Engineer: The target is a WXG100 family type VII secretion target from a Planctomycetaceae bacterium, and the binder is an 82-residue minibinder.

Target sequence: MPQAIADPEELKRFASLLKQFNTDLVDRTNAMASQLESLSVTWRDQENKKFVEQFTEQLKGINRLVEVNDAYIPFLVRKAARLEEYLQQRFRDGDRFGSCRSRTRCGSRKITRMMRGERLT

Starting binder: DKDARKAFFRLMFSLFEQLMDLFEEFMKKMGDDEDLKEFKKAAKAIKKAMDKARDDGDTDAVLAAWNEFQKFMAKFFQRAIS

Structure prediction before any mutation:
Amino acid sequence: MPQAIADPEELKRFASLLKQFNTDLVDRTNAMASQLESLSVTWRDQENKKFVEQFTEQLKGINRLVEVNDAYIPFLVRKAARLEEYLQQRFRDGDRFGSCRSRTRCGSRKITRMMRGERLT
Amino acid sequence: DKDARKAFFRLMFSLFEQLMDLFEEFMKKMGDDEDLKEFKKAAKAIKKAMDKARDDGDTDAVLAAWNEFQKFMAKFFQRAIS
């Protein structure tokens, strides 16, 4: 199970990493599709046509994965914003919950393990 | 013919390795050692199957190896999102 992410900065970091991964994935698959199209122009074999068609269908699976991940990114951003708002409300109410020792960079490990009963999704 | 097919396999292997490296780096940054260990094991098996498929000229085996990688990624992200 991935670690529960309860730190707004860690949620933003994950969203950024996921966006970069999606972008790179799309770029690589688009480059491959273009190269495959160029190569397939010279192929007249029925076996090669079948293979190209099957691989193209596999590339559509990548697009579906990217769509799912892209939809997840706004959710992570909204969750980070809600957590920031919650933390500010705690400070405004005058409660000094020193349990988070101002180490928001506390490797999310320790903090998320303390909050593991509250899933982010 | 055979030369074009070899060029295609080379292209597929290059893309395959680039995508597997991308995914591995992403998983390292996520920090879950068990998922990373599981992926490294799957990646080794997938690469071995791809090498054999190339040596045999077996296009169906190439597609199967590619599908296994896609399945791994989909399963990982489905768990991470849920």
């Amino acid at each position: 199970m991935p670690q529960a992410i309860a730190d707004p900065e860690e949620l933003k970091r994950f969203a950024s990493l996921l966006k970069q991964f999606n972008t790179d994935l799309v770029d690589r698959t688009n480059a491959m599709a273009s190269q495959l199209e160029s190569l397939s122009v010279t192929w007249r074999d029925q076996e090669n046509k079948k293979f190209v068609e099957q691989f193209t269908e596999q590339l559509k699976g990548i697009n579906r994965l990217v769509e799912v991940n892209d939809a997840y990114i706004p959710f992570l951003v909204r969750k980070a914003a809600r957590l920031e708002e919650y933390l500010q409300q705690r400070f405004r109410d005058g409660d000094r919950f020193g349990s988070c020792r101002s180490r928001t960079r506390c490797g999310s490990r320790k903090i998320t393990r303390m909050m593991r009963g509250e899933r982010l999704t | 013919d055979k030369d074009a097919r070899k060029a295609f396999f080379r292209l597929m292997f290059s893309l395959f390795e680039q995508l597997m490296d991308l995914f591995e780096e992403f998983m390292k940054k996520m920090g879950d050692d068990e998922d990373l260990k599981e992926f490294k094991k799957a990646a080794k098996a997938i690469k071995k199957a791809m090498d054999k498929a190339r040596d045999d000229g077996d296009t169906d085996a190439v597609l199967a190896a590619w599908n296994e990688f896609q399945k791994f990624m989909a399963k990982f992200f489905q768990r991470a999102i849920s």

Where does it sit?

Analyst: Its first and third helices lie along a largely hydrophobic, helical stretch of the target, running from W43 and F51 past F21 to F14 and Y72. All structures and binding changes here are computational predictions, not observations.

Engineer: The first candidate has binder mutations G31S and F77V. Loop residue G31 has no steady contact, while F77 rests against target L18, F21, L65 and N69. Does the modelled complex tighten or loosen?

Analyst: It loosens greatly, with no reliable placement of the binder. Valine may underfill the pocket, or the loop may need glycine's flexibility.

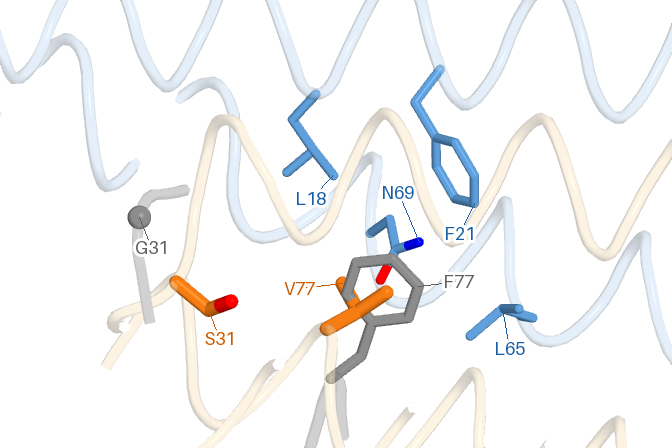
F77V, made with G31S, near target L18, F21, L65 and N69, with old side chains gray, new ones orange and target residues blue. Each close-up shows one of several predicted models, with close polar atoms joined by dashes; the text follows the consensus of the predictions, so the two can differ.

Engineer: Next are K29Y and D32R. K29 touches target L17 and has a backbone hydrogen bond with R13; D32 grazes M1 and P2. What would you expect for binding?

Analyst: Probably a large weakening. Y29 still meets L17 and hydrogen-bonds to R13, and R32 grazes M1, so the contacts don't explain it.

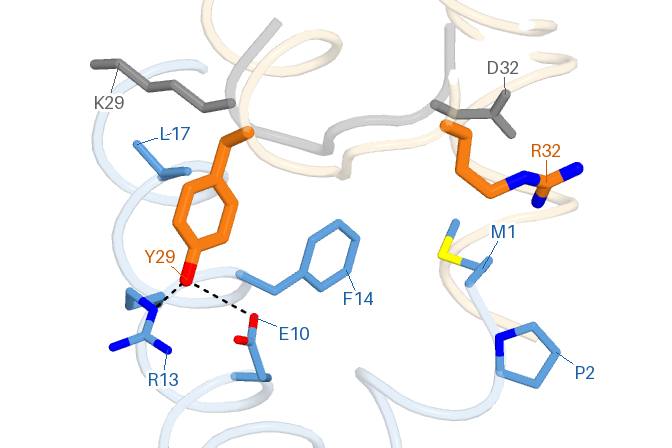
K29Y and D32R near target M1, P2, R13 and L17.

Engineer: R5 brushes target W43 and N48, and L11 lies against Q35. With R5I and L11D, does the binder hold on differently?

Analyst: Yes, its predicted hold is far weaker. I5 meets W43 and D11 stays by Q35, but the binder shifts and its A4 and F8 leave W43. Aspartate plausibly suits this greasy surface poorly.

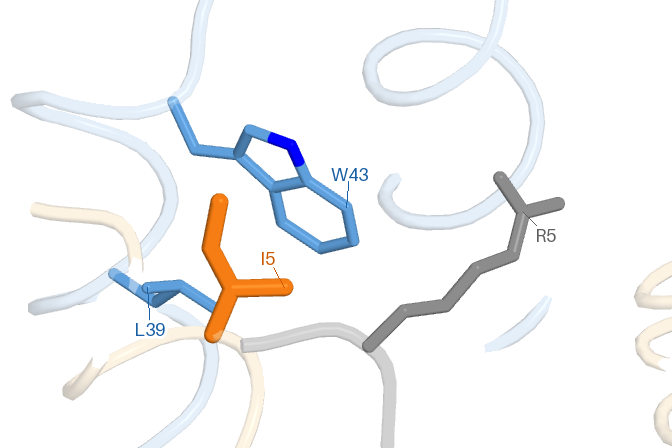
R5I near target L39 and W43, with the old binder overlaid on the new pose.

Engineer: Do G31V and L63K damage the interface? G31 has no steady partner, and L63 touches target F51, Q54 and F55.

Analyst: Yes, binding likely suffers badly, and no dependable pose emerges. Valine may strain the loop, though lysine's effect can't be separated out.

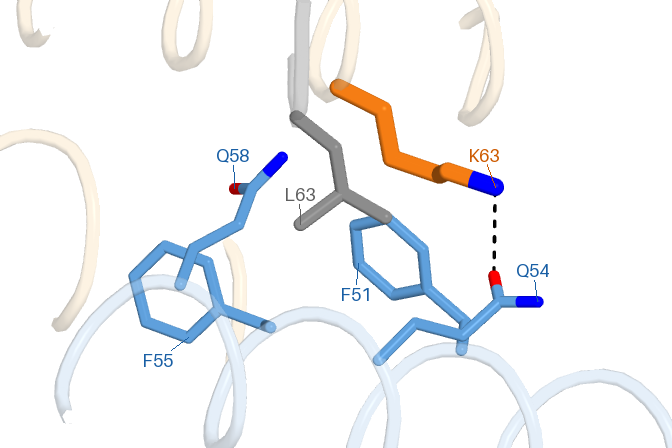
L63K near target F51, Q54, F55 and Q58.

Engineer: Is F8Y with L63R worth pursuing? F8 nestles among target L36, L39, W43 and F51, and L63 contacts F51, Q54 and F55.

Analyst: Yes, it is predicted to bind better and becomes the best design so far. The binder shifts: Y8 takes up F51, Q54 and F55, R63 keeps Q54, and binder A4 and R5 reach F51. Tyrosine may cover the aromatic patch that leucine vacates, but neither mutation earns the credit alone.

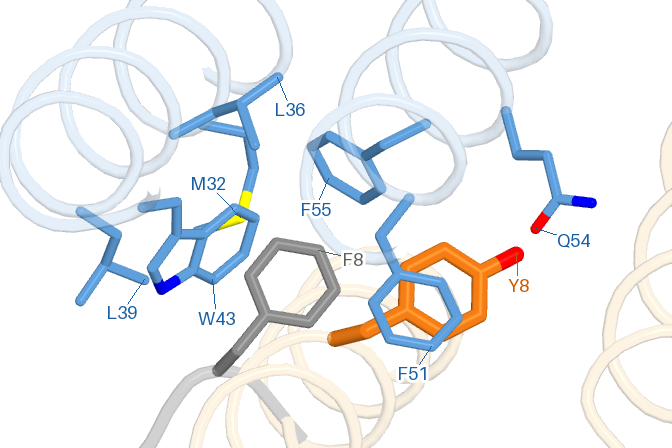
F8Y near target L36, L39, W43, F51, Q54 and F55.

Engineer: On that design, Q70 touches target G61 and hydrogen-bonds to Q58's backbone, and M73 meets L65. Do Q70F and M73L tighten or loosen the modelled complex?

Analyst: Neither, so they are not kept. F70 lies across Q58, G61 and I62, L73 only grazes L65, and binder R63 gains a salt bridge to E57. Gains and losses may cancel.

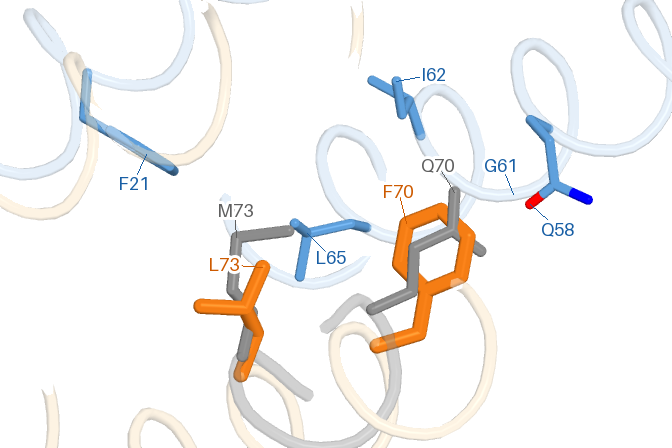
Q70F and M73L near target Q58, G61, I62 and L65.

Engineer: What do you expect from F77Y and R79E? F77 sits among target L18, F21, L65 and N69; R79 has no regular partner.

Analyst: Probably much weaker binding. The binder moves, Y77 loses L65, and E79 finds no partner either. A hydroxyl may fit this mostly nonpolar pocket poorly.

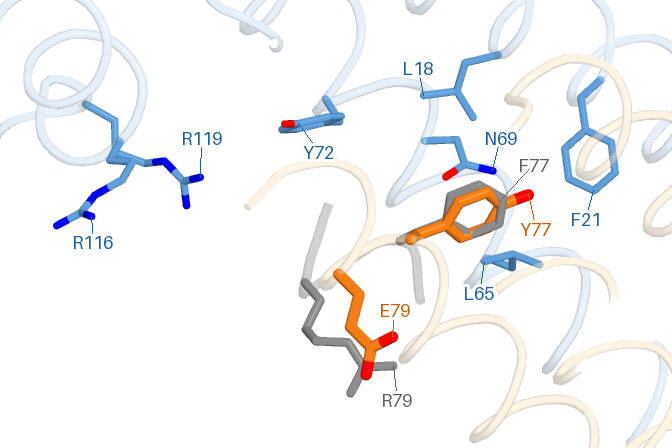
F77Y and R79E near target L18, F21, L65, N69 and R116.

Engineer: K29 leans on target L17, and I81 on F14, Y72, F75 and L76. Do K29D and I81A change the hold?

Analyst: Yes, the predicted hold weakens. In a shifted pose, D29 only skims R13, F14 and L17, and A81 keeps just Y72. Both shorter side chains probably give up useful packing.

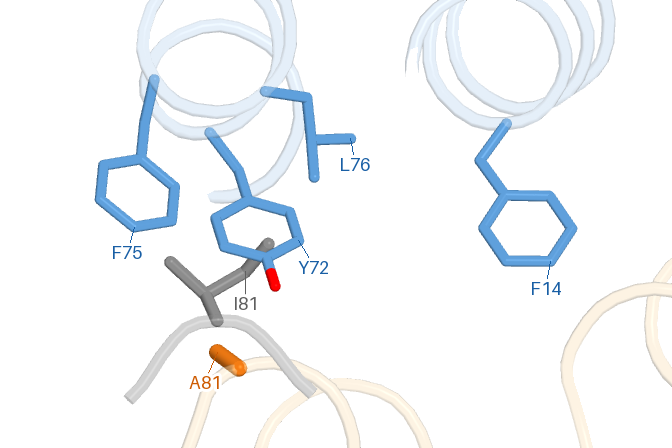
I81A near target F14, Y72, F75 and L76.

Engineer: Do L22F and I81V damage the interface? L22 contacts target F21, D24 and L25, and I81 occupies the F14 and Y72 cluster.

Analyst: Yes, binding likely suffers severely, and the binder can't be placed with confidence. Phenylalanine may crowd the middle of the site while valine underfills its end.

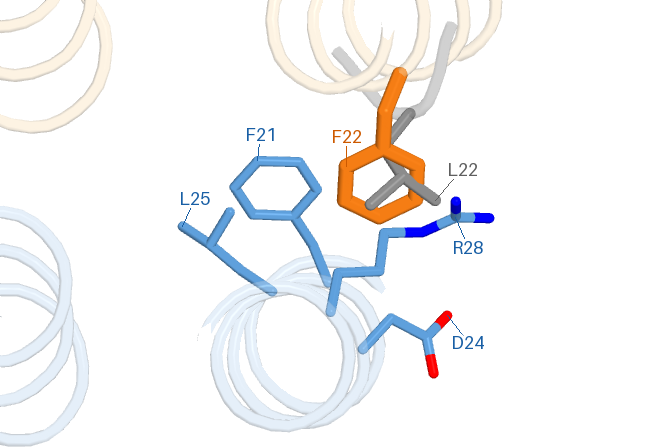
L22F near target F21, D24, L25 and R28.

Engineer: Is F77V with I81T worth pursuing? The old residues cover neighboring target patches, around F21 and L65 and around F14 and F75.

Analyst: No, predicted binding is far worse. V77 touches L18, N69 and Y72 but loses F21 and L65; T81 keeps F14, Y72 and L76 but loses F75. The smaller side chains seem to leave hydrophobic surface uncovered.

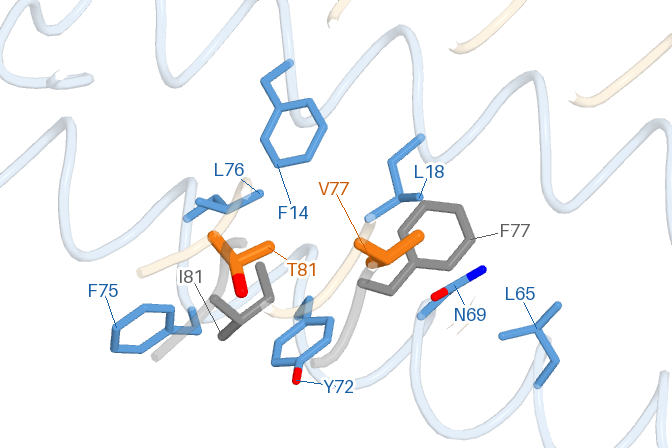
F77V and I81T near target F14, L18, L65, Y72 and F75.

Engineer: Now R79P and I81M. R79 has no lasting contact, while I81 sits against target F14, Y72, F75 and L76. Is the modelled complex tighter or looser?

Analyst: Looser. Neither new residue holds a steady contact. Proline may disrupt the helix and pull position 81 away, so methionine itself may not be to blame.

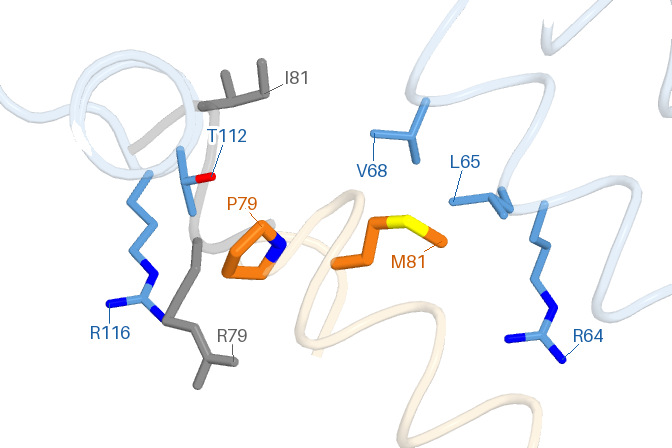
R79P and I81M near target L65, V68, T112 and R116, with the old binder overlaid on the new pose.

Engineer: D1 sits near the like charge of target E47, and A80 grazes F14. What do you expect from D1R and A80Q?

Analyst: Probably weaker binding. R1 skims W43 and D45, and Q80 skims T121. The binder shifts and its I81 loses F14, which may outweigh any relief from repulsion.

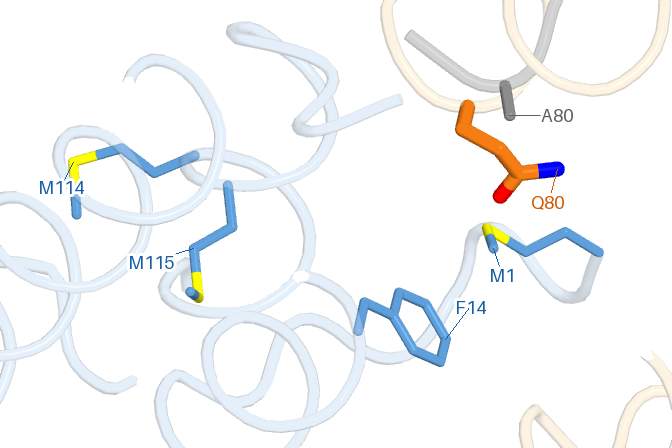
A80Q near target M1, F14, M114 and M115.

Engineer: And with D1S and Q70R, does the hold change? D1 is near target E47, and Q70 meets G61 and the Q58 backbone.

Analyst: Yes, it is predicted to hold better, making this the best design so far. S1 lightly touches D45, E47 and N48. R70 hydrogen-bonds to Q58 and lies along G61 and I62, while binder Y8 gains L36, L39 and N48. Removing a repulsive charge and adding arginine's reach could both help.

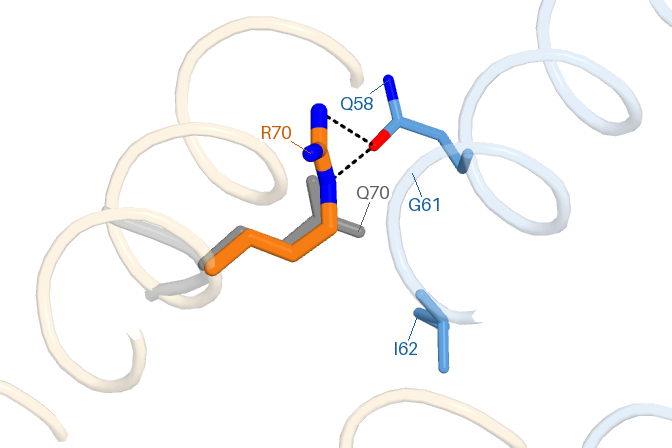
Q70R near target Q58, G61 and I62.

Engineer: From there, do L15Y and T59N damage the interface? L15 fits among target R28, T29, M32 and F55, and T59 touches F51.

Analyst: Yes, binding likely suffers greatly, with no trustworthy pose. Tyrosine may be too bulky for that enclosed spot, and asparagine lacks threonine's methyl for F51.

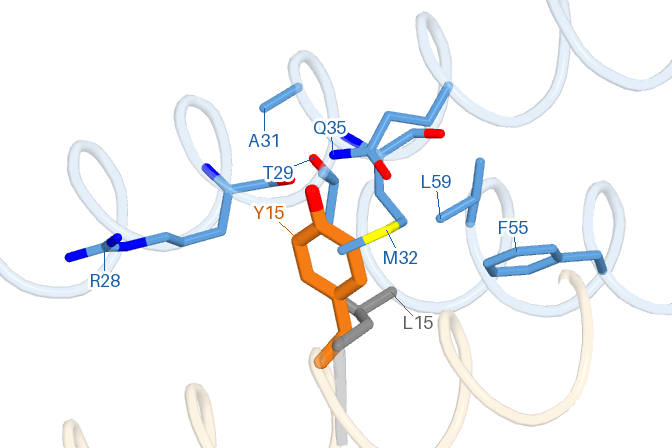
L15Y near target R28, T29, M32 and F55, with the variant overlaid on the earlier pose.

Engineer: Is L11I with L22E worth pursuing? L11 contacts target M32, Q35, L36 and F55; L22 contacts F21, D24 and L25.

Analyst: No, predicted binding is far worse. The binder slides, leaving I11 on R28 and M32, and E22 on L17. Glutamate probably suits neither the nonpolar patch nor nearby D24.

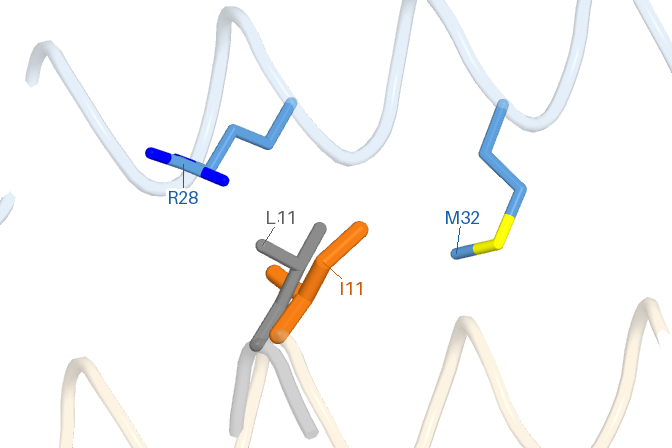
L11I near target R28 and M32, with the old binder overlaid on the new pose.

Engineer: S1 skims target D45, E47 and N48, and L11 sits between M32, Q35, L36 and F55. Do S1R and L11F tighten or loosen the modelled complex?

Analyst: They loosen it greatly. R1 finds no steady partner, F11 loses L36, and binder Y8 leaves L36 and L39 as the pose shifts. Position 11 may need leucine's particular shape.

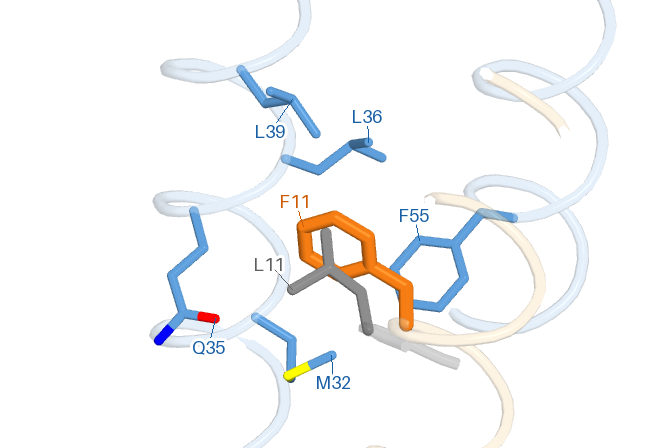
L11F near target M32, Q35, L36, L39 and F55.

Engineer: What do you expect from D3E and F77D? D3 brushes target W43, and F77 contacts L18, F21, L65, N69 and Y72.

Analyst: Probably much weaker binding. E3 still brushes W43, but D77 retains only L65. A small charged group in place of the buried ring is the likelier cause.

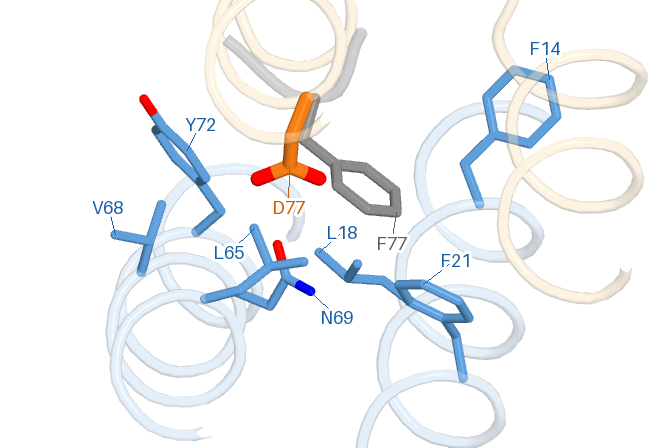
F77D near target L18, F21, L65, N69 and Y72.

Engineer: F26 touches target F14, L17 and F21, and A80 touches F14. Do F26V and A80I change the hold?

Analyst: Not really; the prediction is about the same, so they are not kept. V26 retains only F21, and I80 reaches R116. The new contact may offset the lost packing, or the ring may be dispensable.

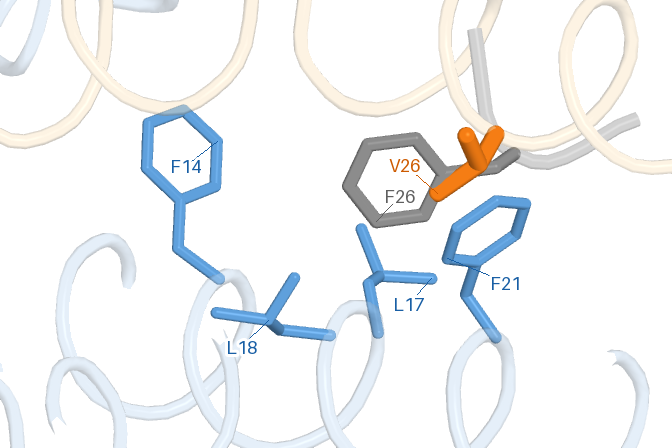
F26V near target F14, L17, L18 and F21.

Engineer: Which design is best overall?

Analyst: The one carrying D1S, F8Y, L63R and Q70R, which has a confidently modelled interface and is predicted to bind better than the start.

Final binder: SKDARKAYFRLMFSLFEQLMDLFEEFMKKMGDDEDLKEFKKAAKAIKKAMDKARDDGDTDAVRAAWNEFRKFMAKFFQRAIS

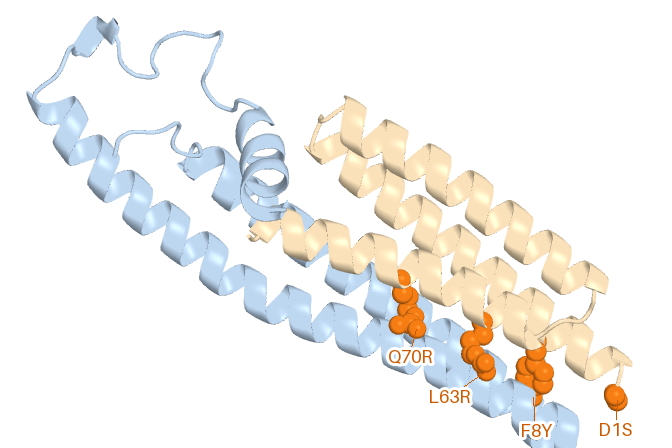
The final complex, with the target pale blue, the binder pale orange and side chains changed from the start as orange spheres.

Engineer: What does this target want from a binder?

Analyst: The predictions favor a continuous hydrophobic face. On the binder's first helix, that means Y8 against target L36, L39 and F51, and leucines at 11, 15 and 22 along the stretch from L36 to F21. On the third, it means F77 in the L18, F21 and L65 pocket, and I81 against F14, Y72, F75 and L76. At the margins they favor arginines at 63 and 70, the latter bonding to target Q58, and a small neutral residue at position 1.

They disfavor acids at binder positions 11, 22 and 77, larger rings in place of those leucines, and smaller side chains at 77 or 81. Replacing G31 or putting proline in the third helix also looks risky. Every candidate pairs mutations, so each single-position preference remains an inference.